# Substitutions in an antibody against Pseudoalteromonas LprI

The target is a lysozyme inhibitor LprI N-terminal domain-containing protein from Pseudoalteromonas.

Target sequence: MMLSIFLIASLSADFHLAGKTSAGLILCENLNNKATLEKIKEYSKLYNELNSYLSSELESNSDLSNRFYSAQVDFINSFENADKDKSLDESLLTTEKCQIHINKANQLIKKFQ

Starting antibody Fv, with heavy (HC) and light (LC) chains each numbered sequentially: VH: EVQLVQSGAEVKKPGASVKVSCKASGYTFTSYRIYWVRQAPGQGLEWIGEINPGDGYTNFNEKFKSRATLTVDTSTSTAYLELSSLRSEDTAVYYCARGFDMAYWGQGTLVTVSS VL: DIQMTQSPSSLSASVGDRVTITCKASQNNFLLFAWFQQKPGKAPKGLIRSASELESGVPSRFSGSGSGTDFTLTISSLQPEDFATYYCQQRYNRILTFGQGTKVEIK

In silico complex, binder last:
């Protein structure tokens, strides 16, 4: 069967989103001050689960790997206050913002299962 | 222009307490965490804890949790570490650092604990 | 018990040498992995954040990378001002842990 151009484009976009989502989850786990213990466990669980499903492709496919890891770096750099100093803008780590990463992680995990 | 200026050296006896200050300038004090790290003579770096001046959140290395208190005074942009029940092994240089990446550090405060 | 193992504990090198320092972390959490430089009598200085991102003003001869739980700091051509002690740091389960340090000495 021929591999669809839509499937290839979708997979590349999925790995970009997975990179961003993975970065968001690990930042929320460690830096969302208002997270309950239950939420911290949820961030950690989804981070590990998402990365577990991707680990084989991240090791063997350089294009998907580059997509994933550059999305992670770009996400953390979006927290930098380049006009003042180079520190994380923690206002982007609210419980509401972190819930977006949970929702995206669940969507991605369903796709990668 | 970001500066963290710490209080001067302290000499304490075992069982006493010490309070080290870290005065911040050149940025919005409530927007960035303050981390506390110590270094015993000839030894490596040891994380004590962190405080977020914006919401009062604190988090500690379990080793220090029962003896360390972290506070801030937002009106003076100053963070404080208080360490109680001092022992000789608490002799160290104590540092404050700013931001999750700890890019900016105070000059350090030597605390000597000896009888 | 969470520890970071940093290797070597010390090394001797000449100006112009390529220097490699390694650190084994508890997990692959490269976004919250950092390197620091400390000269005697001075506070530590941030060098690299997120495993590979140079802090402001850090020369390009410094680089960082990570693979699994193994993280590497490389100085491509050692300069006189690079003789210092280097520390890795991770954040894992909200806990910050430093490596024990690597002293880079002049040969």
């Amino acid at each position: 069967m021929m591999l669809s151009i839509f499937l290839i484009a979708s997979l590349s976009a999925d790995f970009h989103l997975a990179g961003k989502t993975s970065a968001g989850l690990i930042l929320c786990e460690n830096l969302n001050n208002k997270a309950t213990l239950e939420k911290i466990k949820e961030y950690s669980k989804l981070y590990n689960e998402l990365n577990s499903y991707l680990s084989s492709e991240l090791e063997s496919n350089s294009d998907l790997s580059n997509r994933f890891y550059s999305a992670q770096v770009d996400f953390i750099n979006s927290f930098e206050n380049a006009d003042k100093d180079k520190s994380l803008d923690e206002s982007l780590l609210t419980t509401e913002k972190c819930q977006i990463h949970i929702n995206k992680a669940n969507q991605l995990i369903k796709k990668f299962q | 222009e970001v500066q963290l200026v710490q209080s001067g050296a302290e000499v304490k006896k075992p069982g006493a307490s010490v309070k080290v200050s870290c005065k911040a300038s050149g940025y919005t004090f409530t927007s960035y965490r303050i981390y506390w790290v110590r270094q015993a003579p000839g030894q490596g770096l040891e994380w004590i804890g962190e405080i977020n001046p914006g919401d009062g959140y604190t988090n500690f290395n379990e080793k220090f949790k029962s003896r360390a208190t972290l506070t801030v005074d937002t009106s003076t942009s100053t963070a404080y570490l208080e360490l109680s029940s001092l022992r000789s092994e608490d002799t160290a240089v104590y540092y404050c650092a700013r931001g999750f990446d700890m890019a900016y550090w105070g000059q350090g405060t030597l605390v000597t604990v000896s009888s | 018990d969470i520890q970071m193992t940093q290797s070597p504990s010390s090394l001797s090198a000449s100006v112009g040498d390529r220097v490699t320092i390694t650190c084994k972390a508890s997990q692959n959490n490269f976004l919250l992995f950092a390197w620091f430089q400390q000269k005697p009598g001075k506070a530590p200085k941030g060098l690299i954040r997120s495993a590979s991102e140079l802090e402001s003003g850090v020369p390009s001869r410094f680089s960082g990378s990570g693979s699994g739980t193994d993280f590497t700091l490389t100085i491509s051509s050692l300069q006189p001002e690079d003789f210092a002690t280097y520390y890795c740091q991770q954040r894992y389960n909200r806990i910050l842990t430093f490596g024990q340090g690597t002293k880079v000495e002049i040969k």

All structures and binding effects described here are inferred by computation rather than observed.

## 1. LC R49K

LC R49, a framework residue, hydrogen-bonds to target N77. Relative to the starting design, R49K is predicted to weaken the association.

Lysine trades that bond for a salt bridge with target E80, and LC F30 loses its contacts. Charge alone apparently cannot replace arginine's reach and hydrogen-bonding geometry.

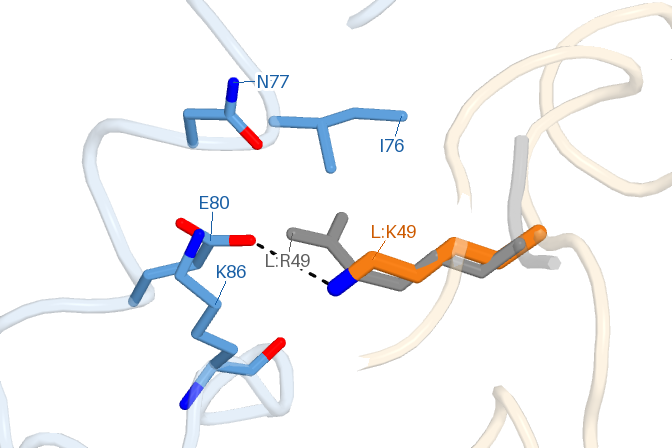
LC R49K near target N77 and E80, with the old side chain gray, the new one orange and target residues blue. Each close-up shows one of several predicted models, with close polar atoms joined by dashes; some don't hold up in repeat predictions, and the text doesn't count them.

## 2. HC Y57N, LC S50K

HC Y57 rests against target N33, while LC S50 grazes target I76. The variant shows much poorer predicted binding.

The lysine engages target I76, N77 and E80, but LC R49 loses its bond to N77. Meanwhile, HC R33 and HC D55 release target N33. The new contacts may simply displace better ones.

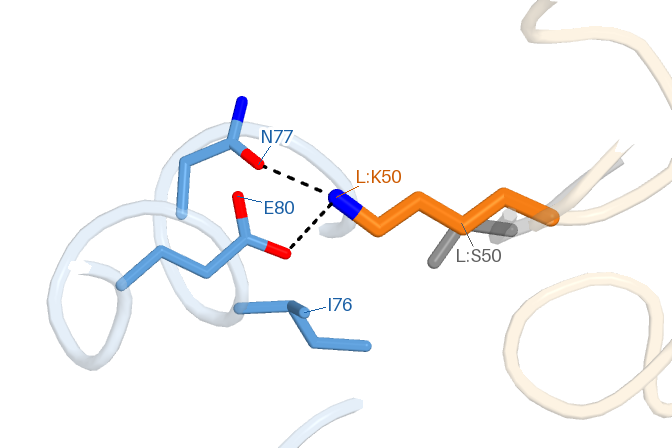
LC S50K beside target I76, N77 and E80.

## 3. HC R98M, LC F30Q, LC L31K

HC R98 forms a salt bridge with target D85. LC F30 contacts target Y69 and Q72, and LC L31 lies against target A23, I26, Q72 and I76. Calculations indicate that these substitutions strongly disfavor complex formation.

The complex cannot be modelled reliably. Losing a salt bridge while making a hydrophobic patch polar is a plausible cause, though the effects cannot be separated.

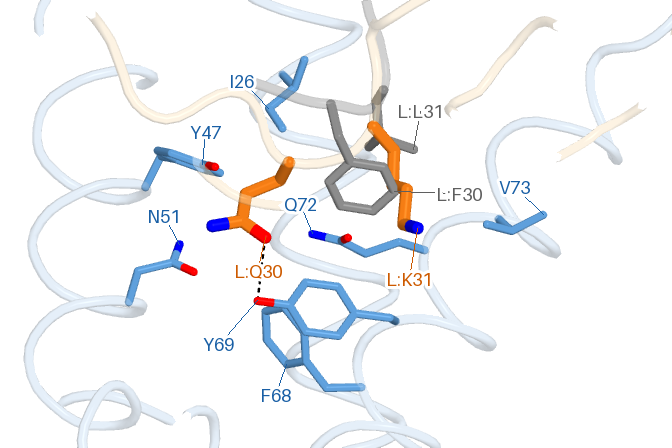
LC F30Q and LC L31K with target I26, Y69 and Q72.

## 4. HC Y32G

HC Y32, in CDR-H1, leans on target S87. When Y32G is introduced, predicted binding improves, and the variant becomes the running best.

Glycine only brushes target E90, so direct contacts do not explain the gain. Removing the ring may let the target's acidic loop settle closer.

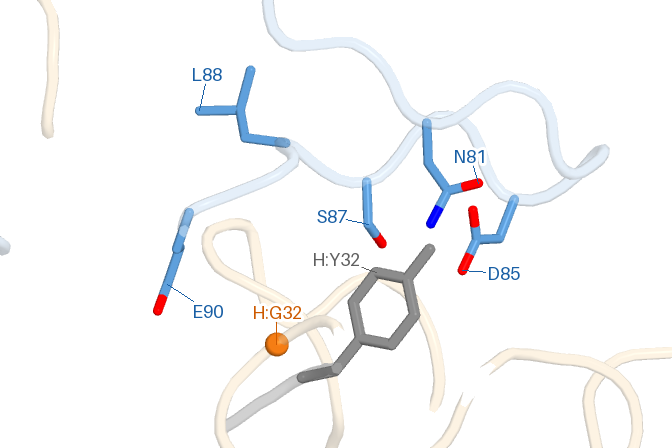
HC Y32G near target S87, L88 and E90.

## 5. HC N52S, LC N93W

HC N52 hydrogen-bonds to target E90, and LC N93 lightly contacts target N30. The bottom line is improved predicted binding, and both substitutions are carried forward.

Serine bonds to both target N33 and E90. Tryptophan covers target I40 and K41, while its backbone bonds to target N30. Burying nonpolar surface under the indole probably helps, but either substitution could be responsible.

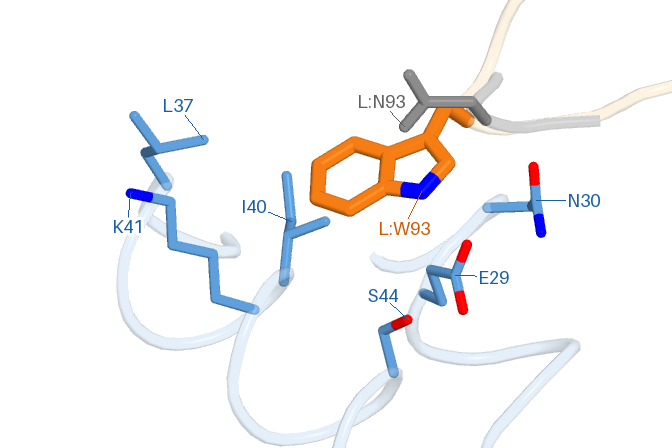
LC N93W with target N30, I40 and K41.

## 6. HC R33H, HC Y104L, LC F30R

HC R33 engages target L31 and N33 and forms a salt bridge with E90. HC Y104 skims target K84 through K86, and LC F30 contacts target Y69 and Q72. The computed verdict is improvement, and all three join the running best.

Histidine gives up the salt bridge but still bonds to target N33 and, through its backbone, E90. HC Y35 now bonds to target E90, and the HC G32 backbone to target D89. The leucine meets target D85, while the new arginine makes little contact. A smaller HC residue 33 may admit the acidic loop more snugly, although its contribution is not isolated.

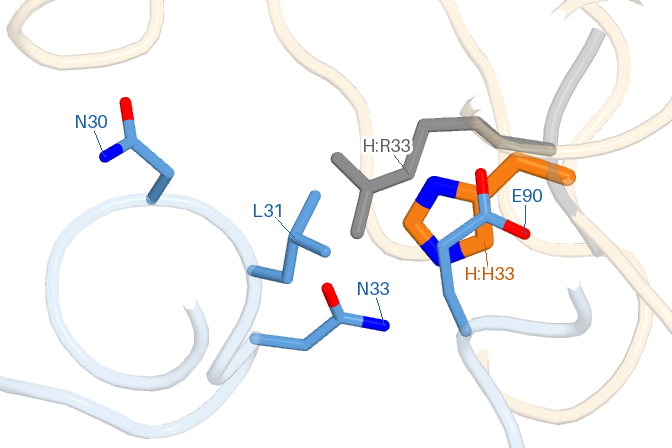
HC R33H among target L31, N33 and E90.

## 7. HC F100Y

HC F100, in CDR-H3, nestles among target L27, L31, F79 and L88 through E90, with backbone bonds to L88 and E90. Relative to the running best, F100Y weakens the predicted association.

Tyrosine contacts only target I76 and L88, and several CDR-H1 bonds disappear. This largely hydrophobic pocket seems unable to accommodate a hydroxyl.

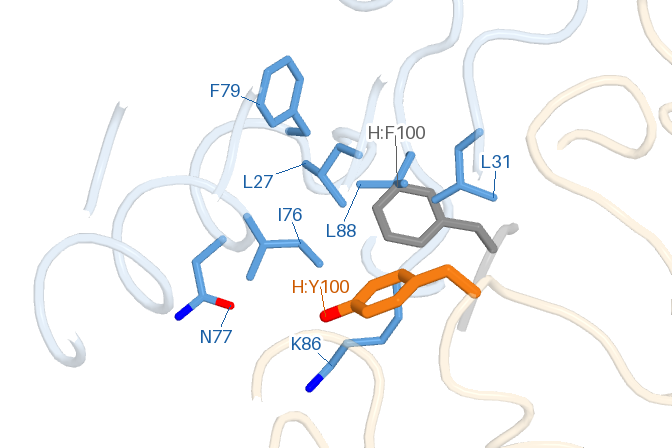
HC F100Y with target L27, L31, I76, F79 and L88.

## 8. HC L104Y

HC L104 sits against target D85. The L104Y variant, which restores the original residue, shows essentially unchanged predicted binding, so leucine stays.

Tyrosine bonds to the target backbone at K84 and K86, but HC R98 loses its salt bridge with target D83. These changes may cancel, suggesting that Y104L contributes little to variant 6.

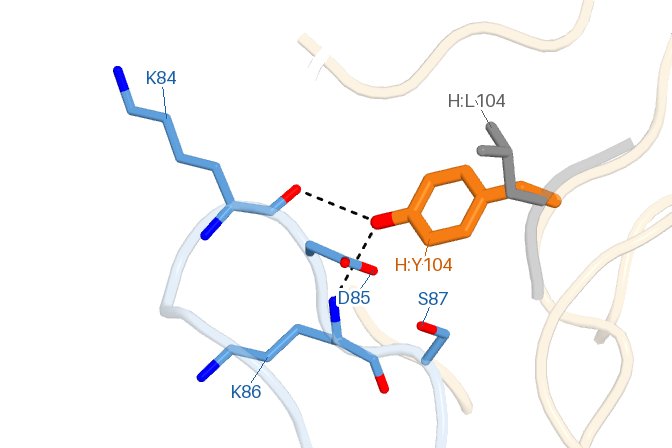
HC L104Y alongside target K84 through S87.

## 9. LC R91L, LC Y92L

LC R91 lies against target N30 and L31 and bonds to the N30 backbone, while LC Y92 grazes target N30. Calculations indicate that the pair is roughly neutral toward complex formation, and it is not retained.

LC L91 preserves the packing without the hydrogen bond, so bulk may matter more than charge here. LC W93 loses its packing, perhaps offset by new contacts elsewhere.

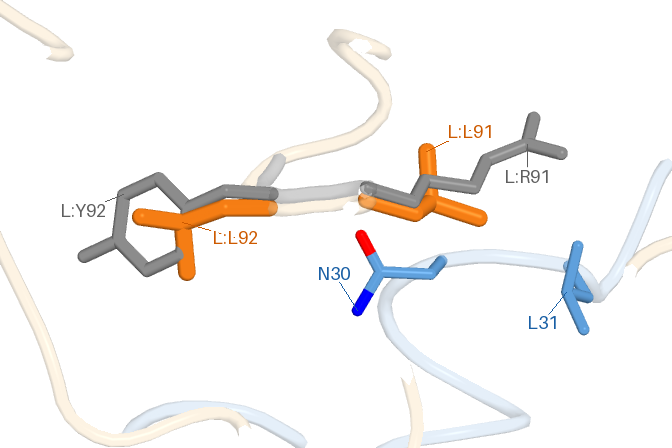
LC R91L and LC Y92L beside target N30 and L31.

## 10. LC L31N, LC R91S

LC L31 contacts target A23 and Q72, and LC R91 covers target N30 and L31. When these substitutions are introduced, predicted binding declines sharply.

Asparagine finds no stable partner, and serine scarcely reaches target N30. Lost packing against the helices probably outweighs a new salt bridge between LC R30 and target E29.

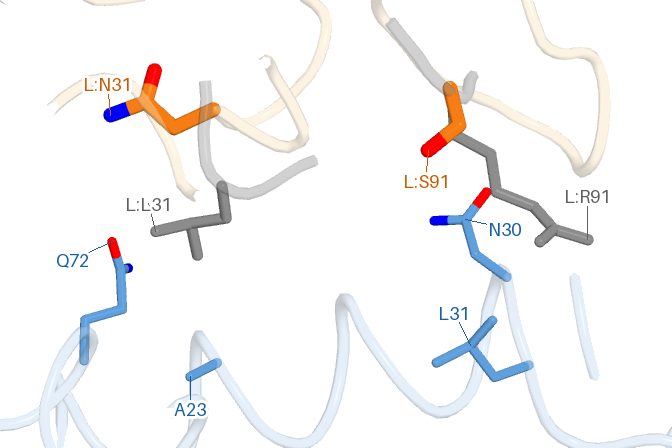
LC L31N and LC R91S with target A23, N30, L31 and Q72.

## 11. HC D101E, HC L104I, LC L31D

HC D101 contacts target S87 and L88 and bonds to the L88 backbone. HC L104 touches target D85, and LC L31 touches target A23 and Q72. The bottom line is much poorer predicted binding.

The antibody shifts, neither new acid holds a contact, and isoleucine makes only glancing ones. Glutamate may be too long for the backbone bond, and aspartate too polar for the leucine's site.

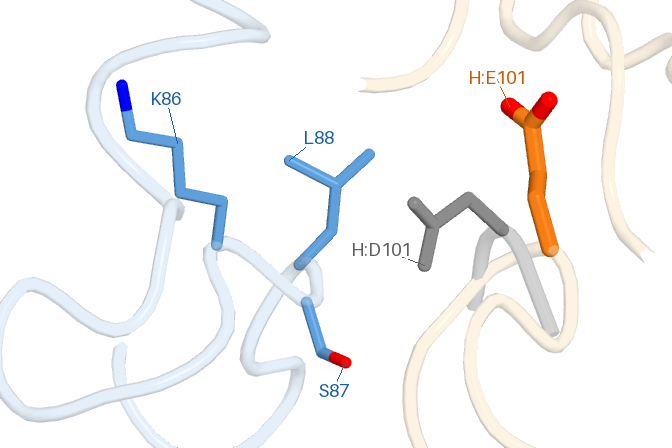
HC D101E near target K86, S87 and L88.

## 12. HC G99R, HC D101R, LC R94N

HC G99 skirts target S87, L88 and E90, and HC D101 holds the target L88 backbone. LC R94 bonds to the target backbone at C28, E29 and N32 and contacts N30 and I40. The computed verdict is impairment.

HC R99 forms salt bridges with target D83 and D89, and HC R101 with target E80, but LC N94 disengages. The added charge pairs apparently cannot repay the lost backbone bonds.

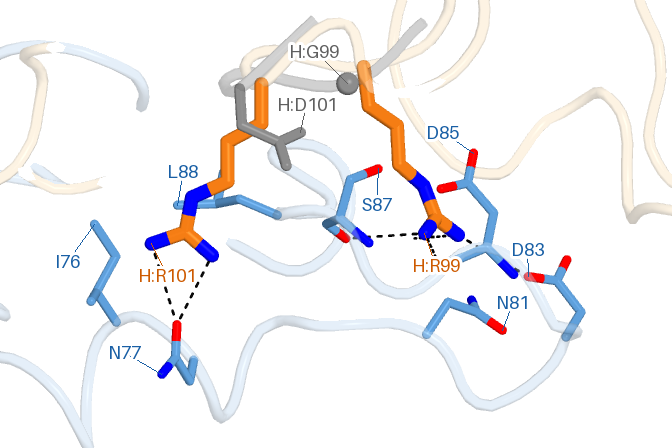
HC G99R and HC D101R with target N77, D83, S87 and L88.

## 13. HC G32R, LC R30K

The HC G32 backbone bonds to target D89, and LC R30 brushes target Y69. Relative to the running best, the pair is expected to weaken the association.

Lysine remains similarly peripheral. The new arginine engages target D83 and S87, but the D89 bond is lost and HC Y35 releases target E90. Together with variant 4, this suggests that bulk at HC position 32 obstructs the loop.

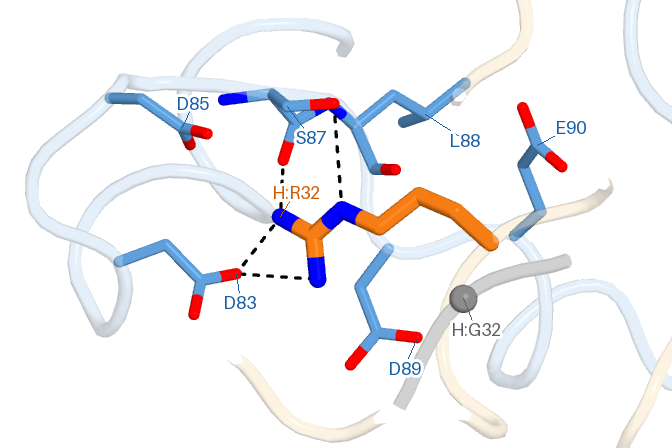
HC G32R near target D83, S87, D89 and E90.

## 14. HC Y27S, LC R49F, LC Y92W

HC Y27 and LC Y92 lightly touch target D83 and N30, respectively. LC R49 now engages target N77, E80, K86 and L88. This variant shows far poorer predicted binding.

Phenylalanine contacts only target K86, the other replacements stay marginal, and CDR-H1 loses bonds to target D89 and E90. Removal of the arginine's polar network is a likely contributor, consistent with variant 1.

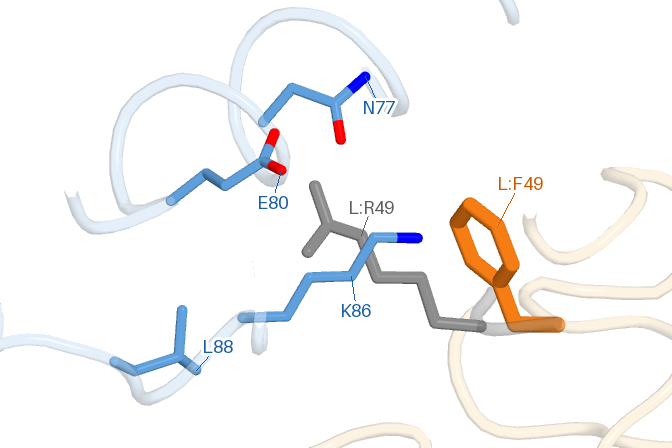
LC R49F among target N77, E80, K86 and L88.

## 15. HC D101F, LC N29Y, LC R49S

HC D101 and LC R49 both contact target L88 and bond to its loop, while LC N29 grazes target I26 and N30. Calculations indicate that these substitutions strongly disfavor complex formation.

Tyrosine contacts target I26 and Y47 and bonds to E29 and S44. However, phenylalanine touches only target I76, serine disengages, and the antibody shifts. Losing both holds on the loop probably overwhelms any benefit from tyrosine.

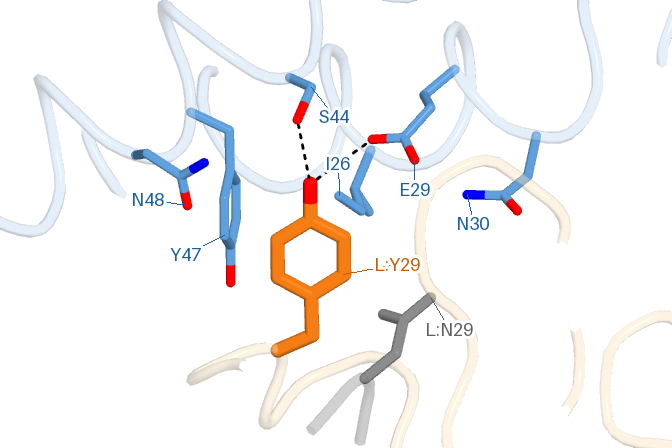
LC N29Y with target I26, E29, S44 and Y47.

## What the target wants from a binder

Variant 6 is the overall best, with much better predicted binding than the starting design. It carries HC Y32G, R33H, N52S and Y104L, together with LC F30R and N93W.

Final sequence: VH: EVQLVQSGAEVKKPGASVKVSCKASGYTFTSGHIYWVRQAPGQGLEWIGEISPGDGYTNFNEKFKSRATLTVDTSTSTAYLELSSLRSEDTAVYYCARGFDMALWGQGTLVTVSS VL: DIQMTQSPSSLSASVGDRVTITCKASQNNRLLFAWFQQKPGKAPKGLIRSASELESGVPSRFSGSGSGTDFTLTISSLQPEDFATYYCQQRYWRILTFGQGTKVEIK

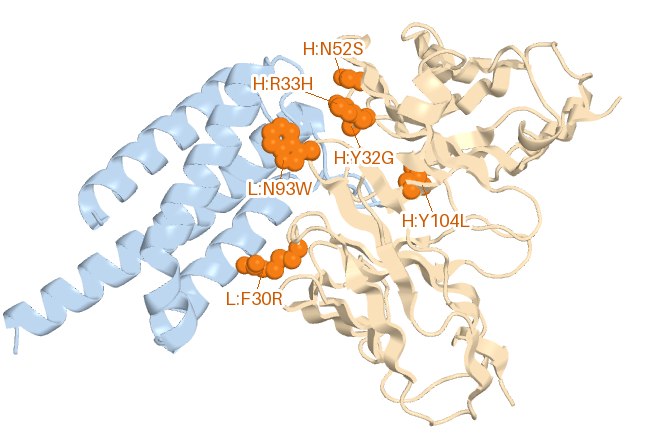
The final complex, with the target pale blue, the binder pale orange and side chains that differ from the start as orange spheres.

The predictions favor phenylalanine at HC 100 for the hydrophobic pocket, arginine at LC 49 facing target N77 and E80, and glycine at HC 32 beside the acidic loop.

Evidence from combined substitutions or contacts alone is less direct. It supports HC H33, Y35, R98 and D101 along the target's D83 to E90 loop. Against the helices, it favors leucine at LC 31, arginine or leucine at LC 91, tryptophan at LC 93 and arginine at LC 94. HC 104 accepts leucine or tyrosine.

The predictions argue against a hydroxyl in the pocket, bulk at HC 32, polar residues at LC 31, and new salt bridges gained at the expense of established hydrogen bonds.